# Reshaping a minibinder's interface with MJ1217

The target is the putative protein adenylyltransferase MJ1217 from *Methanocaldococcus jannaschii*.

Target sequence: MKTLSEIKEILRKHKKILKEKYKVKSIAIFGSYAREEQKETSDIDILIDYYEPISLLKLIELENYLSDLLGIKVDLITKNSIHNPYVKKSIEEDLIYI

Starting binder: GAKKILKELKKIGYDLNEQFKFLGGVIEKAKNDSEVKSEEEFVEAVRNLFKKYFKKVFPEYTDEEVDEVYDYLLKEAGYEDLAYFYKN

All structures and binding effects here are predicted rather than measured, and may be mistaken.

## Around the target's Leu56 and Leu59

The first variant changes the binder's tyrosine 14 to glutamate, valine 57 to isoleucine and threonine 62 to serine. The modelled interface improves, making this the template, the design on which further changes are made. The larger Ile57 keeps valine's contact with target Leu56 and adds Leu59, plausibly filling hydrophobic space. Position 14's hydrogen bond moves along the target backbone from Ile54 to Leu56, while position 62 forms no lasting contact. No single change can be credited.

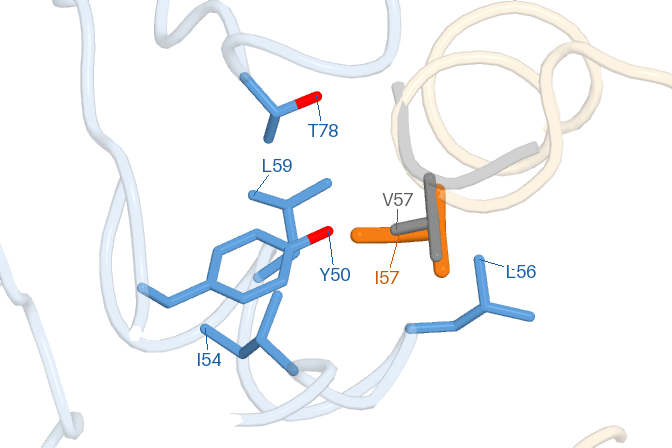
Valine 57 to isoleucine, with the old side chain gray, the new one orange and target Tyr50, Ile54, Leu56 and Leu59 blue. Dashes in these pictures mark polar contacts in a single prediction; a bond that most other predictions lack is treated as absent in the text.

Changing glycine 25 to tyrosine, lysine 56 to tryptophan and isoleucine 57 to tryptophan makes the modelled interface deteriorate sharply. The binder cannot be placed reliably. Three bulky rings may crowd the site, and tryptophan cannot reproduce lysine's salt bridges to target Glu63 and Asp75.

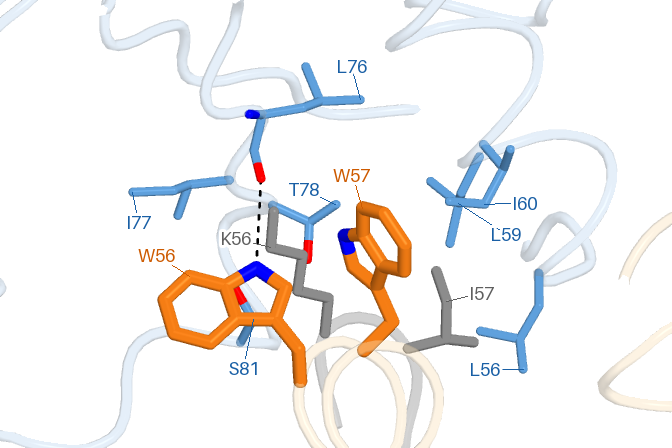
Lysine 56 and isoleucine 57 to tryptophan, with target Leu56, Leu59 and Ile77.

With tyrosine 53 to leucine, isoleucine 57 to leucine and proline 59 to threonine, the modelled interface deteriorates. Leu53 loses tyrosine's packing and hydrogen bond with target Glu63. That may outweigh Leu57's added contacts with target Ile54 and Ser55, and Thr59's hydrogen bond to target His83.

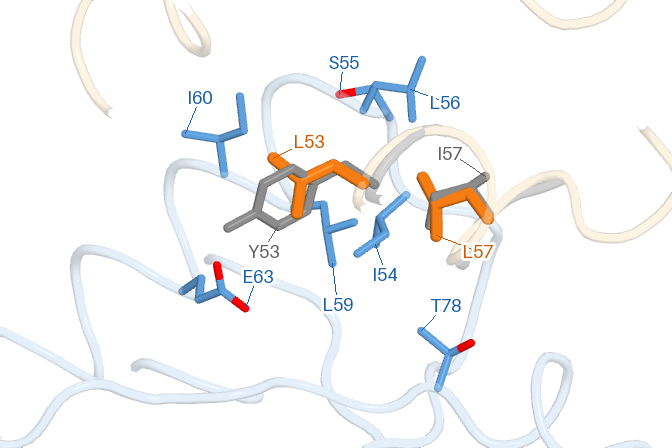
Tyrosine 53 and isoleucine 57 to leucine, with target Leu56, Leu59, Ile60 and Glu63.

The next variant changes only lysine 56 to methionine, and the modelled interface improves. Lysine bridged to target Glu63 and Asp75 and hydrogen-bonded to the Leu76 backbone. Methionine gives these up, keeps target Leu59 and the bond to Thr78, and adds Ile77 and Ser81. The site appears to suit a flexible, nonpolar chain, and binder Lys52 takes over the Glu63 bridge. Met56 joins the template.

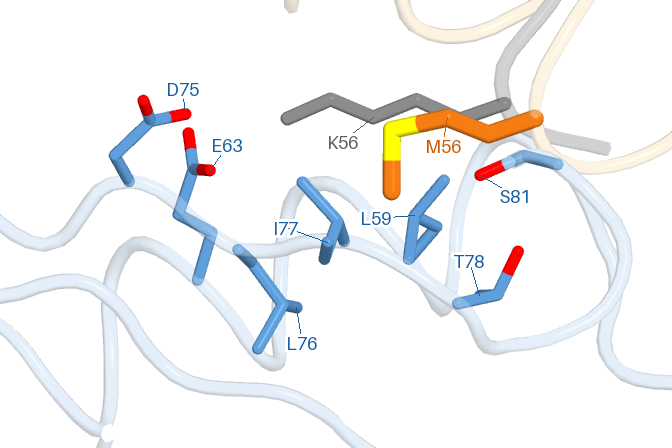
Lysine 56 to methionine, with target Leu59, Asp75, Ile77 and Ser81.

After changing phenylalanine 54 to isoleucine and isoleucine 57 to leucine, the modelled interface deteriorates. Both positions still touch target Leu56, but Leu57 trades target Ile54 for Pro53. Binder Glu14, Lys21 and Met56 also lose some packing, suggesting that the new shapes disturb the wider fit.

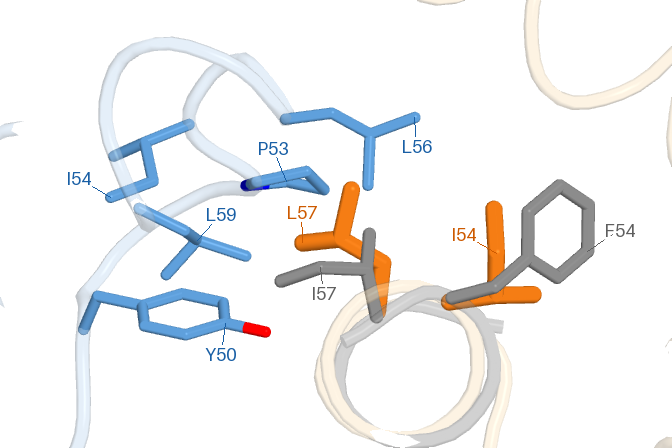
Phenylalanine 54 to isoleucine and isoleucine 57 to leucine, with target Pro53, Ile54 and Leu56.

## The target's Ile60 helix and Ile77 strand

The changes phenylalanine 22 to tyrosine, valine 26 to isoleucine and methionine 56 to tyrosine make the modelled interface deteriorate severely. No trustworthy arrangement emerges. Phe22 lay against target Leu56 and Ile60, where a hydroxyl may be unwelcome, and a rigid ring may not fit methionine's space.

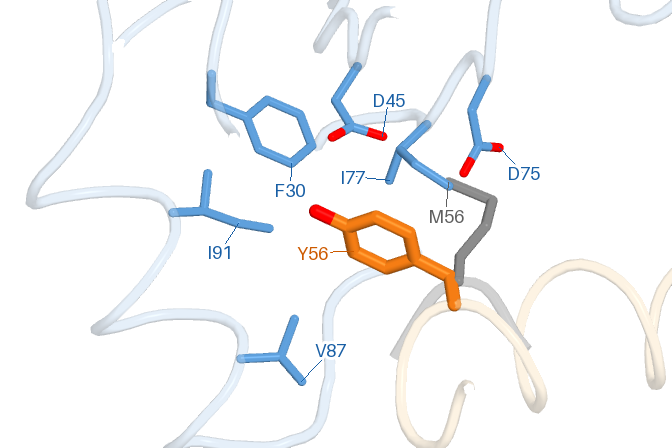
Methionine 56 to tyrosine, with the old binder overlaid on the new pose and target Asp75, Ile77 and Val87 drawn.

A variant carries lysine 52 to isoleucine and proline 59 to threonine, and its modelled interface deteriorates greatly. Ile52 makes no lasting contact where lysine paired with target Glu63 and Asp75. Losing those salt bridges is a likely cause, though Thr59, now against target Asn80, also removes proline's rigidity.

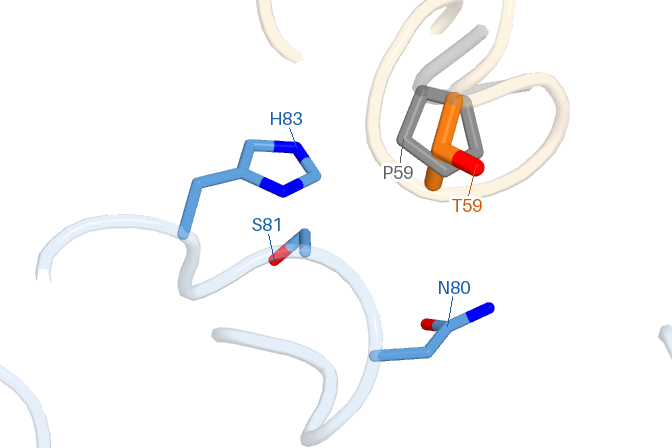
Proline 59 to threonine, with target Asn80, Ser81 and His83.

With phenylalanine 22 to methionine and aspartate 33 to glutamate, the modelled interface deteriorates sharply. Glu33 preserves the salt bridge to target Lys73, but Met22 reaches only target Leu56, losing Ile60. The broad ring probably spans this hydrophobic surface better. Binder Glu14 also lets go of target Leu56.

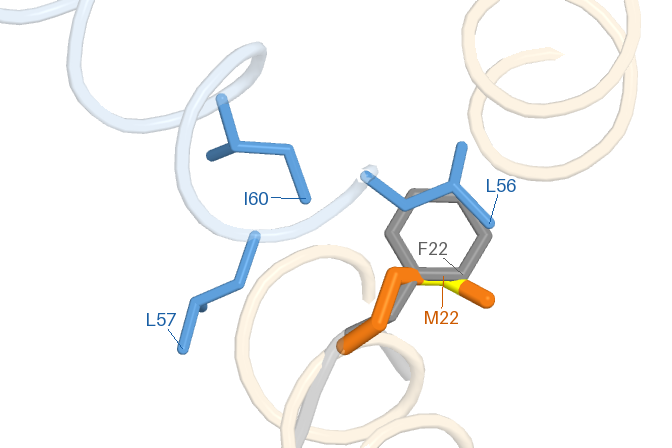
Phenylalanine 22 to methionine, with target Leu56, Leu57 and Ile60.

Changing glutamate 14 to tyrosine and methionine 56 to lysine restores two starting residues, and the modelled interface deteriorates greatly. Tyr14 bonds to the target's Ile54 backbone again. Lys56 regains target Asp75 but loses Ile77 and Ser81, consistent with methionine's earlier advantage. Salt bridges from binder Lys29 and Asp33 also disappear.

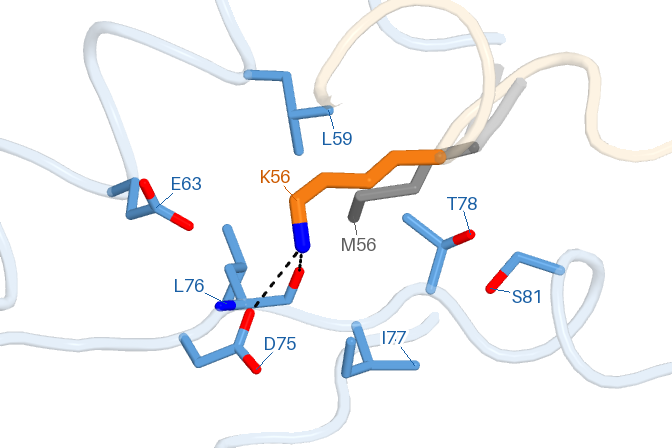
Methionine 56 to lysine, with target Leu59, Asp75, Ile77 and Ser81.

The next variant combines glutamate 18 to aspartate, tyrosine 53 to phenylalanine and lysine 55 to leucine. The modelled interface improves, and all three enter the template. Phe53 retains packing against target Leu59, Ile60 and Glu63 without the hydrogen bond, so the ring seems to matter more than the hydroxyl. Leu55 only grazes target Ser81 and His83, and Asp18 has no stable partner. These contacts do not clearly explain the gain.

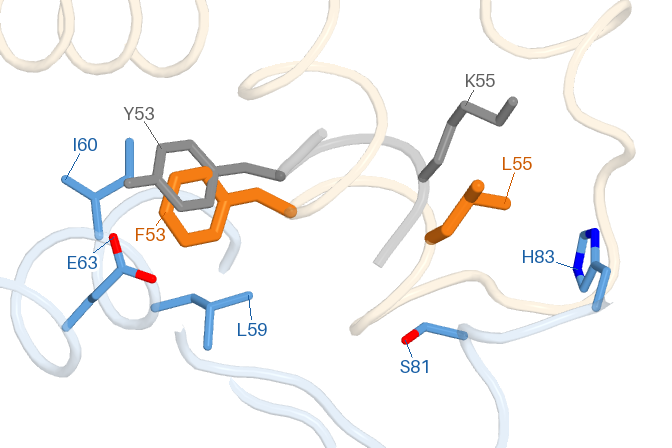
Tyrosine 53 to phenylalanine and lysine 55 to leucine, with target Leu59, Ile60, Glu63, Ser81 and His83.

## From the hydrophobic centre to the charged rim

Changing lysine 29 to tyrosine, glutamate 35 to lysine and leucine 55 to lysine makes the modelled interface deteriorate severely. The binder's position becomes uncertain. Lys29 had formed a salt bridge with target Glu63 and a hydrogen bond with Asn64, so removing its charge is one possible cause.

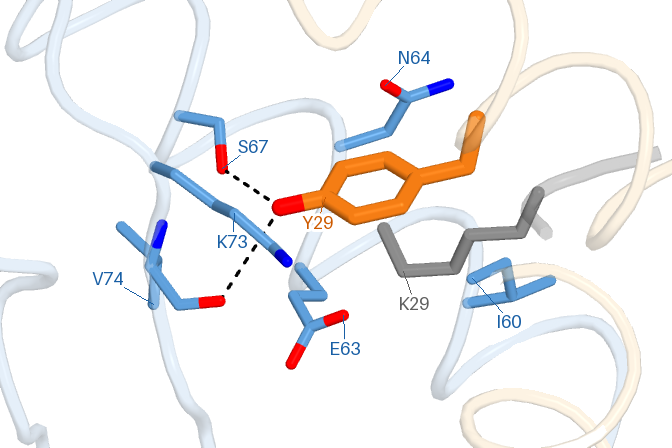
Lysine 29 to tyrosine, with target Ile60, Glu63 and Asn64.

With methionine 56 to arginine and isoleucine 57 to methionine, the modelled interface deteriorates greatly. Met57 keeps isoleucine's partners and adds target Pro53. Arg56 bonds to the target's Leu76 backbone but retains only Ile77 from methionine's broad packing, again suggesting that charge is a poor trade here.

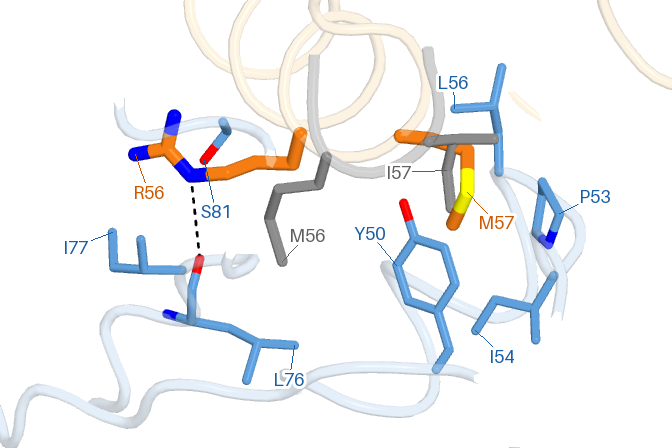
Methionine 56 to arginine and isoleucine 57 to methionine, with target Pro53, Leu56, Leu76 and Ile77.

Another variant changes glycine 25 to isoleucine, lysine 29 to valine and aspartate 63 to threonine. The modelled interface deteriorates sharply, leaving no dependable placement. Valine cannot replace lysine's polar bonds, and isoleucine may crowd target Ile60, which glycine just brushed. Binder Asp63 had no lasting contact to lose.

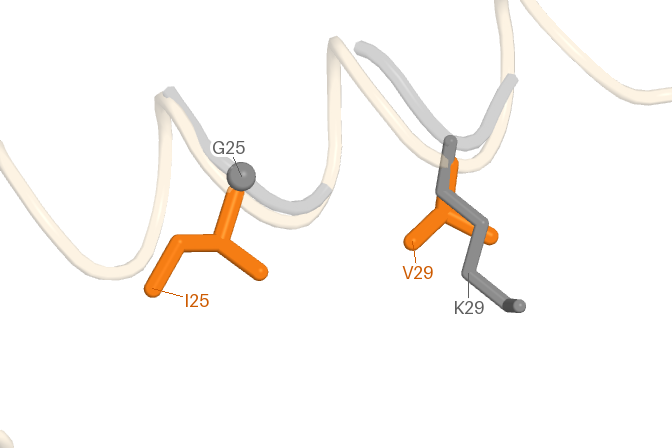
Glycine 25 to isoleucine and lysine 29 to valine, with the old binder overlaid on the new pose.

After phenylalanine 22 to glutamate, glutamate 35 to glutamine and methionine 56 to serine, the modelled interface deteriorates severely. The complex is too uncertain to read contacts from. Glutamate would put a charge against target Leu56 and Ile60, and serine is probably too short to fill methionine's site.

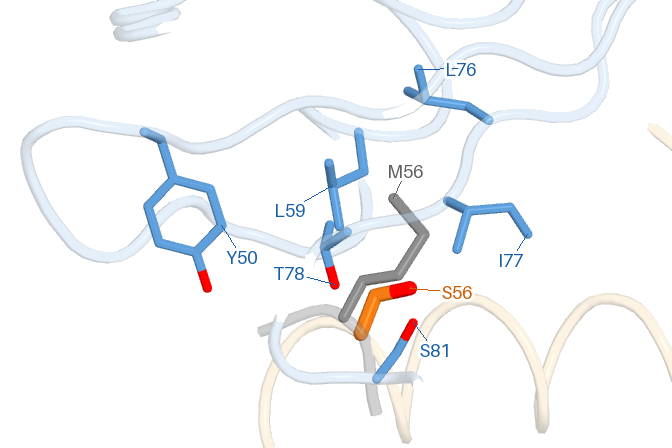
Methionine 56 to serine, with target Leu59, Leu76, Ile77 and Ser81.

Changing serine 34 to lysine leaves the modelled interface essentially unchanged, and the template keeps serine. Neither side chain engages the target steadily from this loop position, which may explain the indifference.

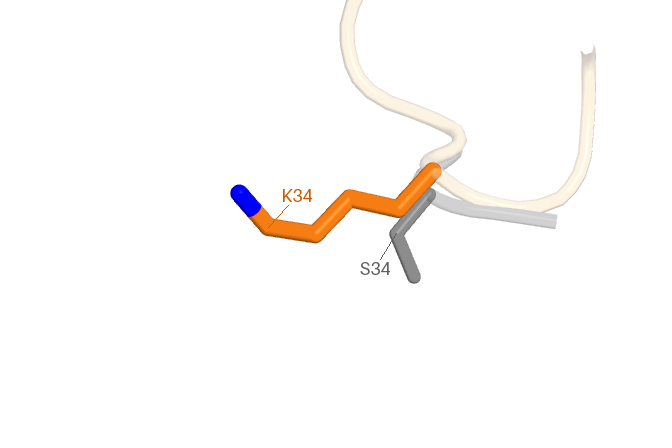
Serine 34 to lysine, with no target residue near enough to draw.

With glutamate 35 to lysine and aspartate 71 to glutamate, the modelled interface improves slightly, and both join the template. Glu35 paired with target Lys73 but sat near the negatively charged Asp43. Lys35 instead bridges to that aspartate and hydrogen-bonds to the target's Thr41 backbone. Turning repulsion into attraction plausibly helps, though the change at position 71, which has no stable contact, is not tested separately.

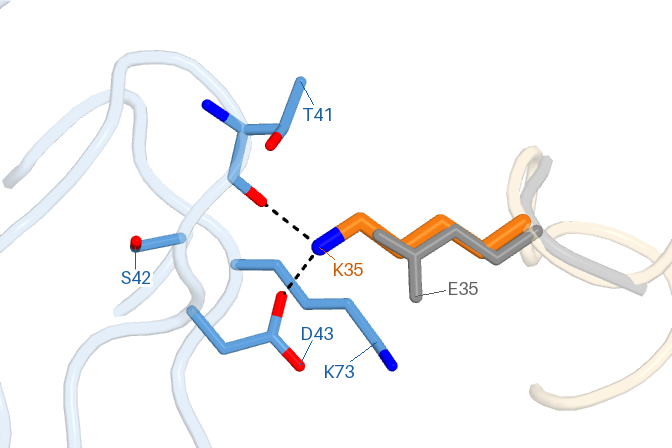
Glutamate 35 to lysine, with target Thr41, Asp43 and Lys73.

Changing phenylalanine 20 to lysine, glycine 24 to alanine and glycine 25 to alanine makes the modelled interface deteriorate. Ala25 only brushes target Leu57 and Ile60, and the other two have no steady partner. The effect may be indirect, since binder Lys35, Met56 and Ile57 lose contact with target Thr41, Ser81 and Tyr50, respectively.

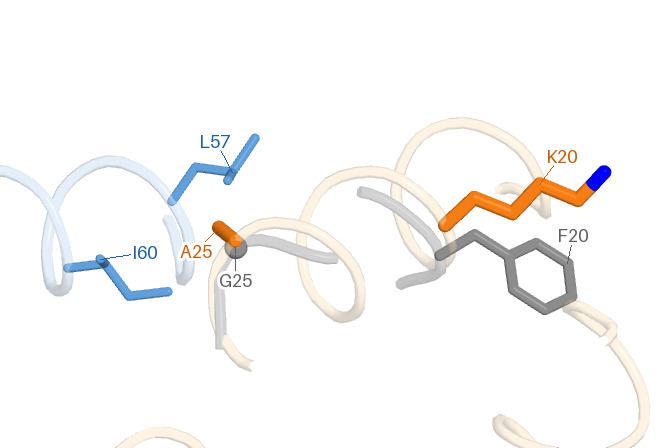
Phenylalanine 20 to lysine and glycine 25 to alanine, with target Leu57 and Ile60.

## The whole interface

The best design carries Glu14, Asp18, Lys35, Phe53, Leu55, Met56, Ile57, Ser62 and Glu71. Its modelled interface is confidently predicted and greatly improved over the start.

Final binder: GAKKILKELKKIGEDLNDQFKFLGGVIEKAKNDSKVKSEEEFVEAVRNLFKKFFLMIFPEYSDEEVDEVYEYLLKEAGYEDLAYFYKN

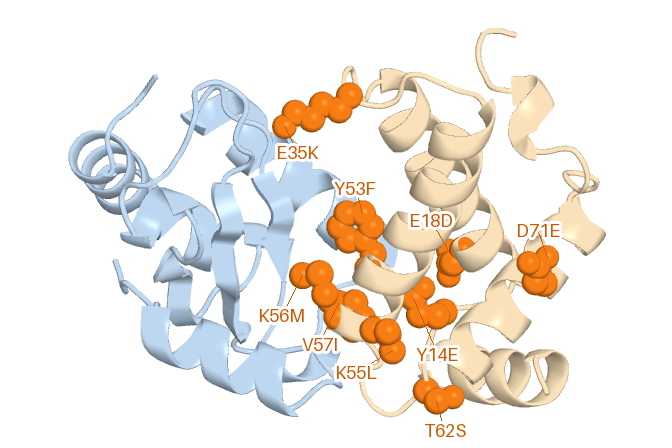
The final complex, with the target pale blue, the binder pale orange and the changed side chains as orange spheres.

The predictions favor a hydrophobic centre on the binder: Phe22 across target Leu56 and Ile60, Phe53 against target Leu59 and Ile60, and Ile57 and Phe58 on target Leu56. The clearest single preference is for flexible, nonpolar methionine at position 56, between target Leu59 and Ile77.

Around that centre they favor complementary charges: binder Lys29 and Lys52 for target Glu63, Lys52 also for target Asp75, Asp33 for target Lys73 and, more tentatively, Lys35 for target Asp43.

They disfavor charged, aromatic or very small residues at binder position 56, replacing Phe22, enlarging Gly25 and removing the lysines at 29 or 52. Most of these cautions come from combined changes, so each is an inference.